# Design review: an antibody Fv against a PAAR domain-containing protein

Target, a PAAR domain-containing protein from Gammaproteobacteria (possibly one domain of it; its residues carry no prefix below): MNGKRVICLGDPTDHGGKVISAAQVKTTVNGRPVTTEGDLVYCPQCKGTFPITEGSPVMRFKGKGVVYEGMKTACGAILFASADELVIKS

Starting binder, an antibody Fv (H: heavy chain, L: light chain, each numbered sequentially): VH: EVQLVESGGGLVQPGGSLRLSCAASGYTFSDHIMNWVRQAPGKGLEWVGMIIVGADVKRYNQKFKDRFTISVDKSKNTLYLQMNSLRAEDTAVYYCARIGLYSQSSGLGYWGQGTLVTVSS VL: DIQMTQSPSSLSASVGDRVTITCRASKTINNNLAWYQQKPGKAPKLLIYSASTLQSGVPSRFSGSGSGTDFTLTISSLQPEDFATYYCQQSDTTVLTFGQGTKVEIK

In silico complex, binder last:
Amino acid sequence: MNGKRVICLGDPTDHGGKVISAAQVKTTVNGRPVTTEGDLVYCPQCKGTFPITEGSPVMRFKGKGVVYEGMKTACGAILFASADELVIKS
Amino acid sequence: EVQLVESGGGLVQPGGSLRLSCAASGYTFSDHIMNWVRQAPGKGLEWVGMIIVGADVKRYNQKFKDRFTISVDKSKNTLYLQMNSLRAEDTAVYYCARIGLYSQSSGLGYWGQGTLVTVSS
Amino acid sequence: DIQMTQSPSSLSASVGDRVTITCRASKTINNNLAWYQQKPGKAPKLLIYSASTLQSGVPSRFSGSGSGTDFTLTISSLQPEDFATYYCQQSDTTVLTFGQGTKVEIK
């Protein structure tokens, strides 16, 4: 958890996509809902919607881990946190 | 056709500042990730940082994070590298590079010719 | 950060030789590896991405293999124009890392 950036609704991927769901937690960062494993990402490169396949093993909500920057979707896209240069410690 | 042209290199004293430009054409600028890569004389390639242009999300090699800033001007299709507090070890050719498709995993498919920065007393 | 280690640092080979260059990642990068060729005074040129996918316009004598941590670039029959330095680069994280390079000299 040390110094990891949390992925939120609307955050981009390296495939040119973005996170389109954040239904599982009410916690926000900079006013945007935090994501968990299984939340959906639109991917224009892979032409579809793909779940986030990774999550924190320790910070979990109803069995689904909170998603940090660098975690991936089912199509292999890498998630980037929108908060530039910010590090959110957990 | 994709074209990337760097400019703004030159001679600068230690402690000085310099802004590099990369003029991009032949594609939709905001759809792609852009990167800065440098190469010191006789040395290997070193990643400086990147920007997801459409989201304005930037990441840096931590070595440069406090001294170098990446930015864009979308109206001019131009990528910038602002370099501050320059040191002799920052002497290098600086390249801008675009990913080959939409993903960093597609590699850096398009490169400019590079611009030389020399930091010397 | 993921460290990328290339081997060897340099080599000499004759025209027609089969040349292999290796790249090892300090942790798994799946198939998120690219290979570049750089000739003196020129920008790097992408040869291979996703470990084994040949970039358009690159001669078929170049090939890539491997996954996880160990990767290989092969030139099946070395040509005079293949005199260059070769770099691997990982893209498995939000930070890109290059290997230190392998110089190929033709003798």

All structures and binding outcomes here are computed estimates, not measurements, and would need experiments to confirm them.

## H:p.Tyr102Ile + H:p.Ser103Lys

Both edits sit in CDR-H3. In the starting design, H:Tyr102 packs against target Gln45 and H:Ser103 against target His15.

Carrying H:p.Tyr102Ile + H:p.Ser103Lys, the complex is predicted to be more stable than the running best, so both edits are carried forward. H:Ile102 still packs on Gln45 and adds a hydrogen bond to it through its own backbone, while H:Lys103 only grazes Gln45. The gain may come from position 102, but the pair doesn't separate the two.

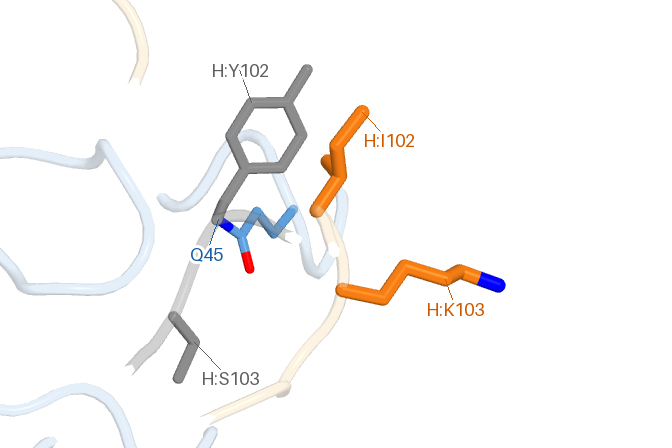
H:p.Tyr102Ile and H:p.Ser103Lys beside target Gln45, with the old side chains gray, the new ones orange and the target blue. These views use one predicted model apiece and draw its polar contacts as dashes; the text counts only contacts that most of the models share.

## H:p.Lys103Pro + L:p.Asn30Asp

H:Lys103, in CDR-H3, has only light contact with Gln45. L:Asn30, in CDR-L1, has equally light contact with target Lys72.

The binder with H:p.Lys103Pro + L:p.Asn30Asp is expected to bind the target less avidly than the running best, which stays as it was. Both new residues keep the same slight contacts. Nearby, L:Asp92 loses its backbone hydrogen bond to Lys72, a possible cause that can't be assigned to either edit.

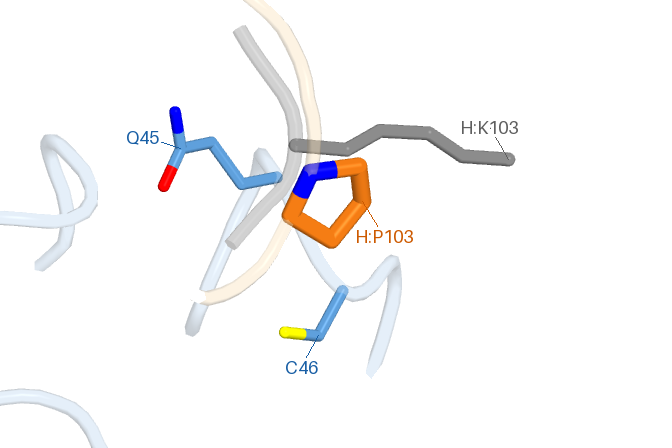
H:p.Lys103Pro near target Gln45 and Cys46.

## L:p.Thr94Arg

L:Thr94, in CDR-L3, packs against target Glu69 and Phe80.

According to the prediction, L:p.Thr94Arg makes the binder far worse at holding the target, and the edit is dropped. H:Val57 loses its packing on Phe80. L:Arg94 does form a salt bridge with Glu69, but it also brings positive charge close to target Arg5. That repulsion, together with the larger side chain, probably outweighs the new bridge.

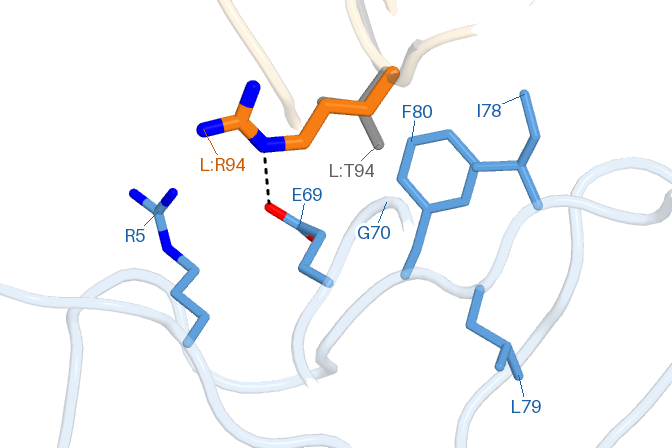
L:p.Thr94Arg among target Arg5, Glu69, Gly70, Ile78, Leu79 and Phe80.

## H:p.Val57Tyr + H:p.Leu101Thr

H:Val57, in CDR-H2, packs on Phe80 and Ser82 of the target. H:Leu101, in CDR-H3, makes slight contact with Gln45.

With H:p.Val57Tyr + H:p.Leu101Thr, the binder likely ranks far below the running best, which is kept. The model can't place either new residue reliably, so there are no contacts to compare. Tyrosine is much bulkier than valine and may not fit at position 57, though the threonine edit could also contribute.

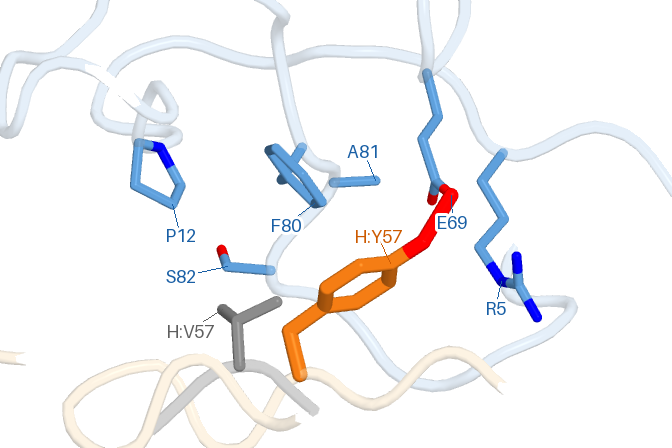
H:p.Val57Tyr near target Arg5, Pro12, Glu69, Phe80, Ala81 and Ser82.

## H:p.Gly54Tyr

H:Gly54 lies in CDR-H2 and makes no lasting contact with the target.

The H:p.Gly54Tyr variant shows improved predicted binding to the target and becomes the running best. The H:Tyr54 side chain hydrogen-bonds to the backbone of target Thr13 and Gly16 and packs on Gly16. H:Arg59 gives up its packing on Arg5. Glycine has no side chain to offer, so the new contacts are the likely source of the gain.

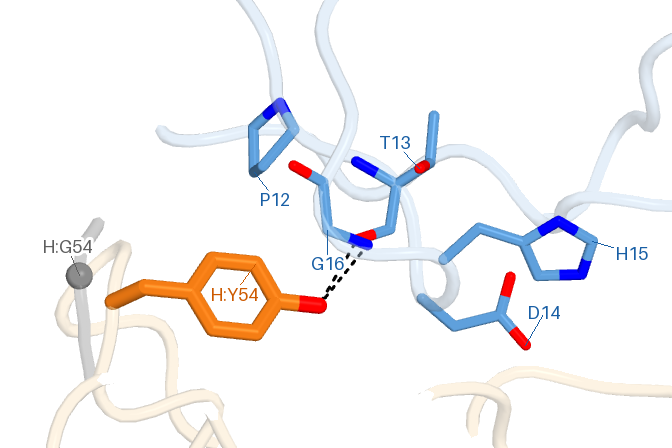
H:p.Gly54Tyr near target Pro12, Thr13, Asp14, His15 and Gly16.

## H:p.Ile52Leu + L:p.Ser91Val

H:Ile52, in CDR-H2, packs on Phe80. L:Ser91, in CDR-L3, is only just in reach of target Ile78.

Following H:p.Ile52Leu + L:p.Ser91Val, this binder is predicted to bind the target more tightly, and both edits are carried forward. H:Leu52 packs on Pro12 as well as Phe80, while L:Val91 stays at the edge of Ile78. The wider hydrophobic contact at position 52 is a plausible reason, but the valine edit can't be ruled out.

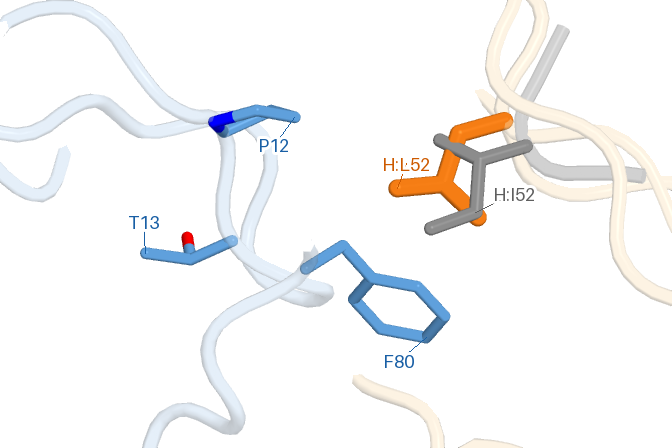
H:p.Ile52Leu near target Pro12, Thr13 and Phe80.

## H:p.Leu52Arg + H:p.Arg59Tyr

Both positions are in CDR-H2. H:Leu52 packs on Pro12 and Phe80. H:Arg59 packs on Arg5 and Phe80, forms a salt bridge with Glu69 and hydrogen-bonds to the backbone of target Ala81, despite the like charge of Arg5 nearby.

Carrying H:p.Leu52Arg + H:p.Arg59Tyr, the complex is predicted to be far less stable than the running best, which stands. Neither new residue can be placed with confidence. The pair puts a charge where a hydrophobic side chain had been and removes the one that paired with Glu69; either change could be costly.

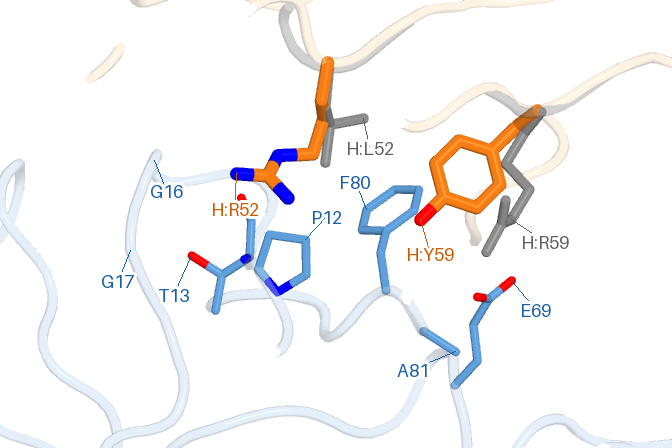
H:p.Leu52Arg and H:p.Arg59Tyr near target Pro12, Thr13, Gly16, Gly17, Glu69, Phe80 and Ala81.

## H:p.Asp56Asn + L:p.Asn30Asp

H:Asp56, in CDR-H2, and L:Asn30, in CDR-L1, both lack steady contact with the target in the running best.

The binder with H:p.Asp56Asn + L:p.Asn30Asp should, by prediction, bind the target about as avidly as the running best, which is retained. Neither new residue gains a steady contact, which fits the flat result.

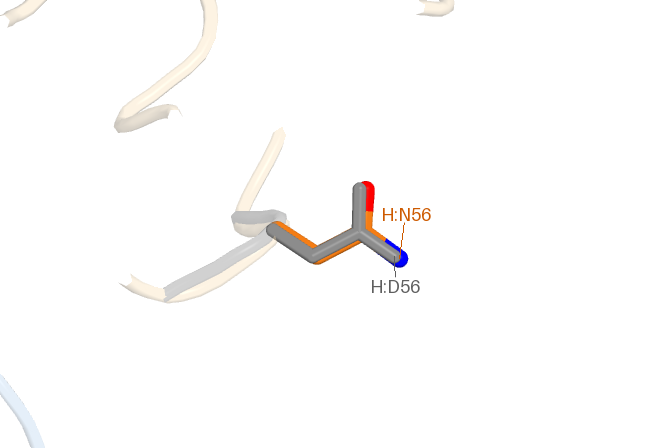
H:p.Asp56Asn, with no target residue close enough to be drawn.

## H:p.Tyr54Asn + L:p.Thr93Ile

H:Tyr54, in CDR-H2, hydrogen-bonds to the backbone of Thr13 and packs on Gly16. L:Thr93, in CDR-L3, has a marginal contact with Ile78.

According to the prediction, H:p.Tyr54Asn + L:p.Thr93Ile makes the binder far worse at holding the target, and neither edit is kept. Both new residues lack steady contacts. Asparagine is smaller than tyrosine and has no aromatic ring, so the lost contacts at position 54 probably matter, though the isoleucine may add to the damage.

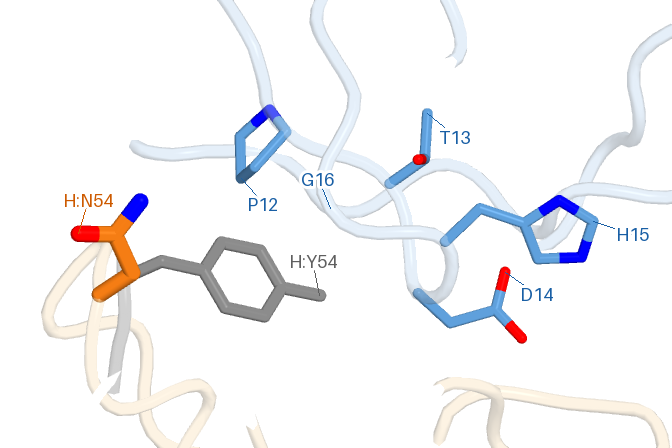
H:p.Tyr54Asn near target Pro12, Thr13, Asp14, His15 and Gly16.

## H:p.Ile102Thr + L:p.Thr93Ile

H:Ile102, in CDR-H3, packs on Gln45, and L:Thr93, in CDR-L3, lightly meets Ile78.

With H:p.Ile102Thr + L:p.Thr93Ile, the binder likely ranks far below the running best, which remains in place. H:Thr102 trades packing for a hydrogen bond to Gln45, and L:Ile93 keeps its light touch. Elsewhere, H:Tyr54 gains packing on Pro12 and a hydrogen bond to the backbone of target Gly17, and H:Arg59 packs on Glu69. These contacts don't explain so large a drop.

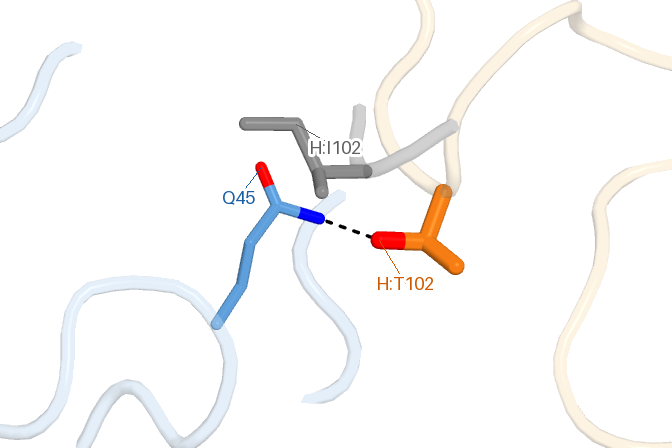
H:p.Ile102Thr beside target Gln45.

## L:p.Thr94His

L:Thr94, in CDR-L3, hydrogen-bonds to Glu69 and packs on Glu69 and Phe80.

The L:p.Thr94His variant shows much reduced predicted binding to the target, so threonine stays. L:His94 keeps all of those contacts, and H:Arg59 even gains packing on Glu69. The contact picture therefore gives no account of the loss; histidine's greater size is one possible factor.

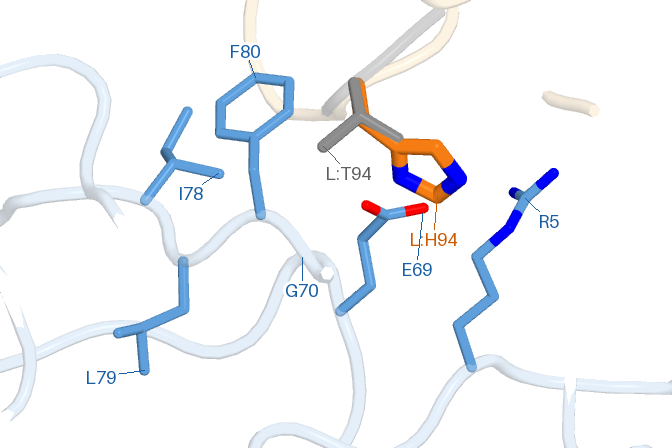
L:p.Thr94His among target Arg5, Glu69, Gly70, Ile78, Leu79 and Phe80.

## H:p.Ile99Thr + L:p.Thr93Ser

H:Ile99, in CDR-H3, has no steady target contact. L:Thr93, in CDR-L3, just meets Ile78.

Following H:p.Ile99Thr + L:p.Thr93Ser, this binder is predicted to bind the target more tightly, and it becomes the running best. Neither new residue holds a steady contact, but H:Gln104 now packs on Ile78. The benefit may therefore be indirect, and the pair doesn't show which edit supplies it.

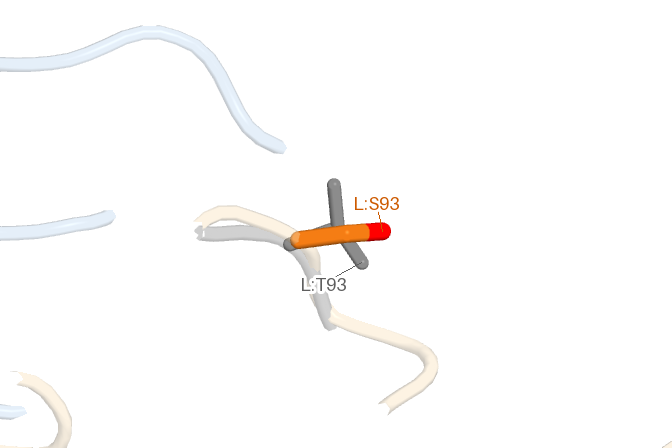
L:p.Thr93Ser, with no target residue close enough to be drawn.

## L:p.Thr94Phe

L:Thr94, in CDR-L3, again hydrogen-bonds to Glu69 and packs on Glu69 and Phe80.

Carrying L:p.Thr94Phe, the complex is predicted to be far less stable than the running best, and the edit is set aside. L:Phe94 packs on Glu69, Gly70 and Phe80, but the hydrogen bond is gone and H:Gln104 loses its packing on Ile78. Phenylalanine's side chain can't hydrogen-bond to Glu69, which probably contributes.

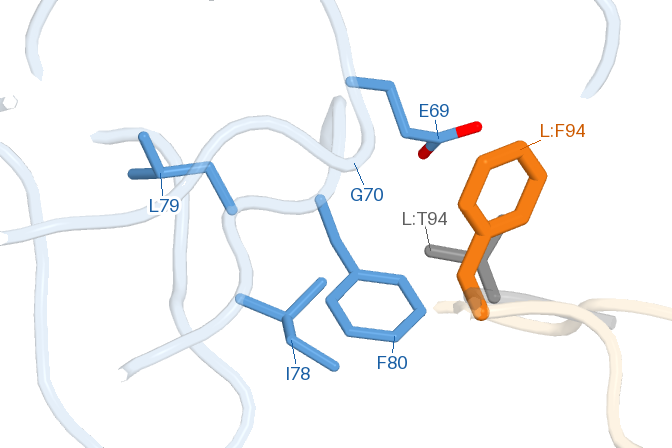
L:p.Thr94Phe among target Glu69, Gly70, Ile78, Leu79 and Phe80.

## H:p.Gln104Glu

H:Gln104, in CDR-H3, makes a backbone hydrogen bond to target Asp14 and packs on Asp14 and Ile78.

The binder with H:p.Gln104Glu is expected to bind the target less avidly than the running best, which keeps its glutamine. H:Glu104 holds no steady contact, and H:Lys103 loses its packing on His15. H:Leu101 and H:Ile102 pick up contacts with Gln45 without making up the difference. Repulsion between the new negative charge and Asp14 is a likely reason.

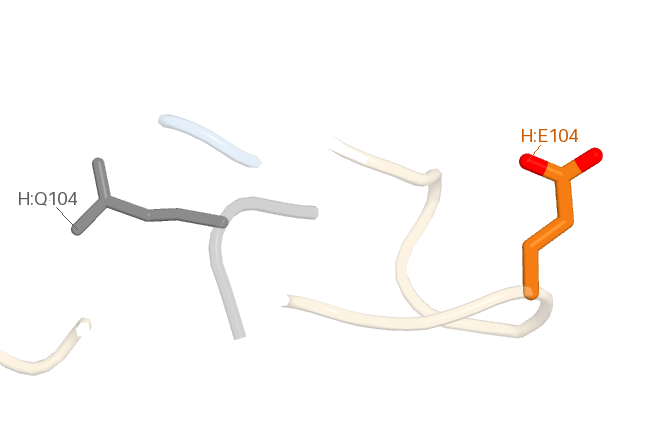
H:p.Gln104Glu, with no target residue close enough to be drawn.

## H:p.Tyr54Leu + H:p.Lys103Ile

H:Tyr54, in CDR-H2, hydrogen-bonds to the backbone of Thr13 and Gly16 and packs on Gly16. H:Lys103, in CDR-H3, packs on His15.

According to the prediction, H:p.Tyr54Leu + H:p.Lys103Ile makes the binder far worse at holding the target, and both edits are dropped. H:Leu54 makes only passing contact with Gly16, H:Ile103 packs on His15 and Gln45, and H:Gln104 loses Ile78. Leucine's side chain can't form hydrogen bonds, which may explain much of the loss.

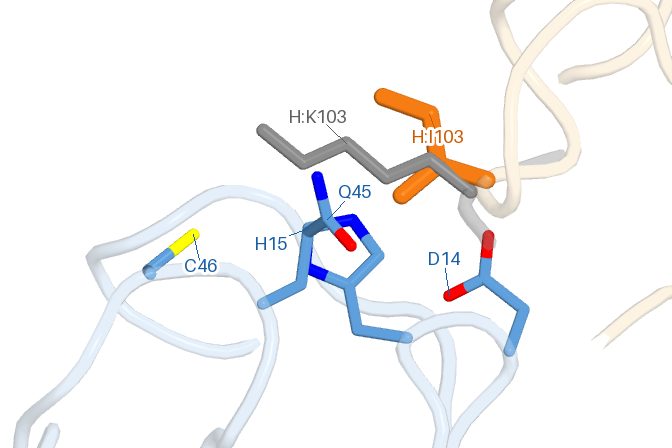
H:p.Lys103Ile near target Asp14, His15, Gln45 and Cys46.

## H:p.Tyr54Ser + H:p.Ala55Ile

These neighbors are in CDR-H2. H:Tyr54 makes the contacts just described, and H:Ala55 packs on Pro12.

With H:p.Tyr54Ser + H:p.Ala55Ile, the binder likely ranks far below the running best, which is unchanged. H:Ser54 has no steady contact, H:Ile55 still packs on Pro12, and H:Ile102 gains a backbone hydrogen bond to Gln45. Serine is polar but small, so the lost tyrosine contacts are the likelier cause, with the bulkier isoleucine not excluded.

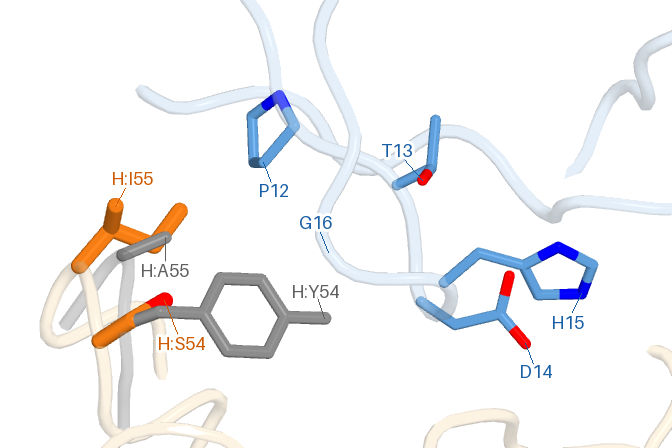
H:p.Tyr54Ser and H:p.Ala55Ile near target Pro12, Thr13, Asp14, His15 and Gly16.

## The overall best design

The best design carries H:p.Ile52Leu, H:p.Gly54Tyr, H:p.Ile99Thr, H:p.Tyr102Ile, H:p.Ser103Lys, L:p.Ser91Val and L:p.Thr93Ser. It is predicted to bind far better than the starting design.

Final binder: VH: EVQLVESGGGLVQPGGSLRLSCAASGYTFSDHIMNWVRQAPGKGLEWVGMILVYADVKRYNQKFKDRFTISVDKSKNTLYLQMNSLRAEDTAVYYCARTGLIKQSSGLGYWGQGTLVTVSS VL: DIQMTQSPSSLSASVGDRVTITCRASKTINNNLAWYQQKPGKAPKLLIYSASTLQSGVPSRFSGSGSGTDFTLTISSLQPEDFATYYCQQVDSTVLTFGQGTKVEIK

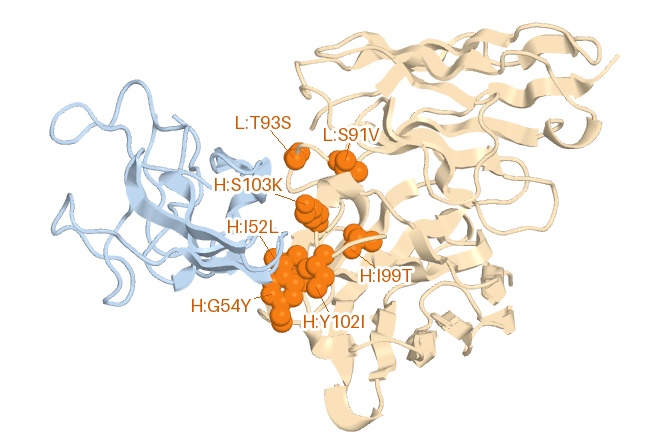
The whole final complex, target pale blue and binder pale orange, with the side chains that differ from the start as orange spheres.

## What this target wants from a binder

The predictions favor a CDR-H2 that covers Pro12 and Phe80 with modest hydrophobic side chains: leucine at H:52, alanine at H:55 and valine at H:57. Larger or charged replacements there fare badly, though always alongside a second edit. H:54 favors tyrosine, whose gain over glycine is seen alone; asparagine, leucine and serine all lose, each in a pair. Arginine at H:59 suits Glu69, and its one replacement fails, also in a pair.

In CDR-L3, L:94 favors threonine, small and able to hydrogen-bond to Glu69. Arginine, histidine and phenylalanine each lose heavily on their own, so larger side chains are best avoided there, even when they keep the contacts. L:Asp92 pairs with Lys72 and is worth keeping, though no edit tests it. Isoleucine at L:93 appears only in losing pairs.

In CDR-H3, H:104 favors neutral glutamine over glutamate beside Asp14. Isoleucine at H:102 and lysine at H:103 belong to the best design, but their separate contributions remain unresolved.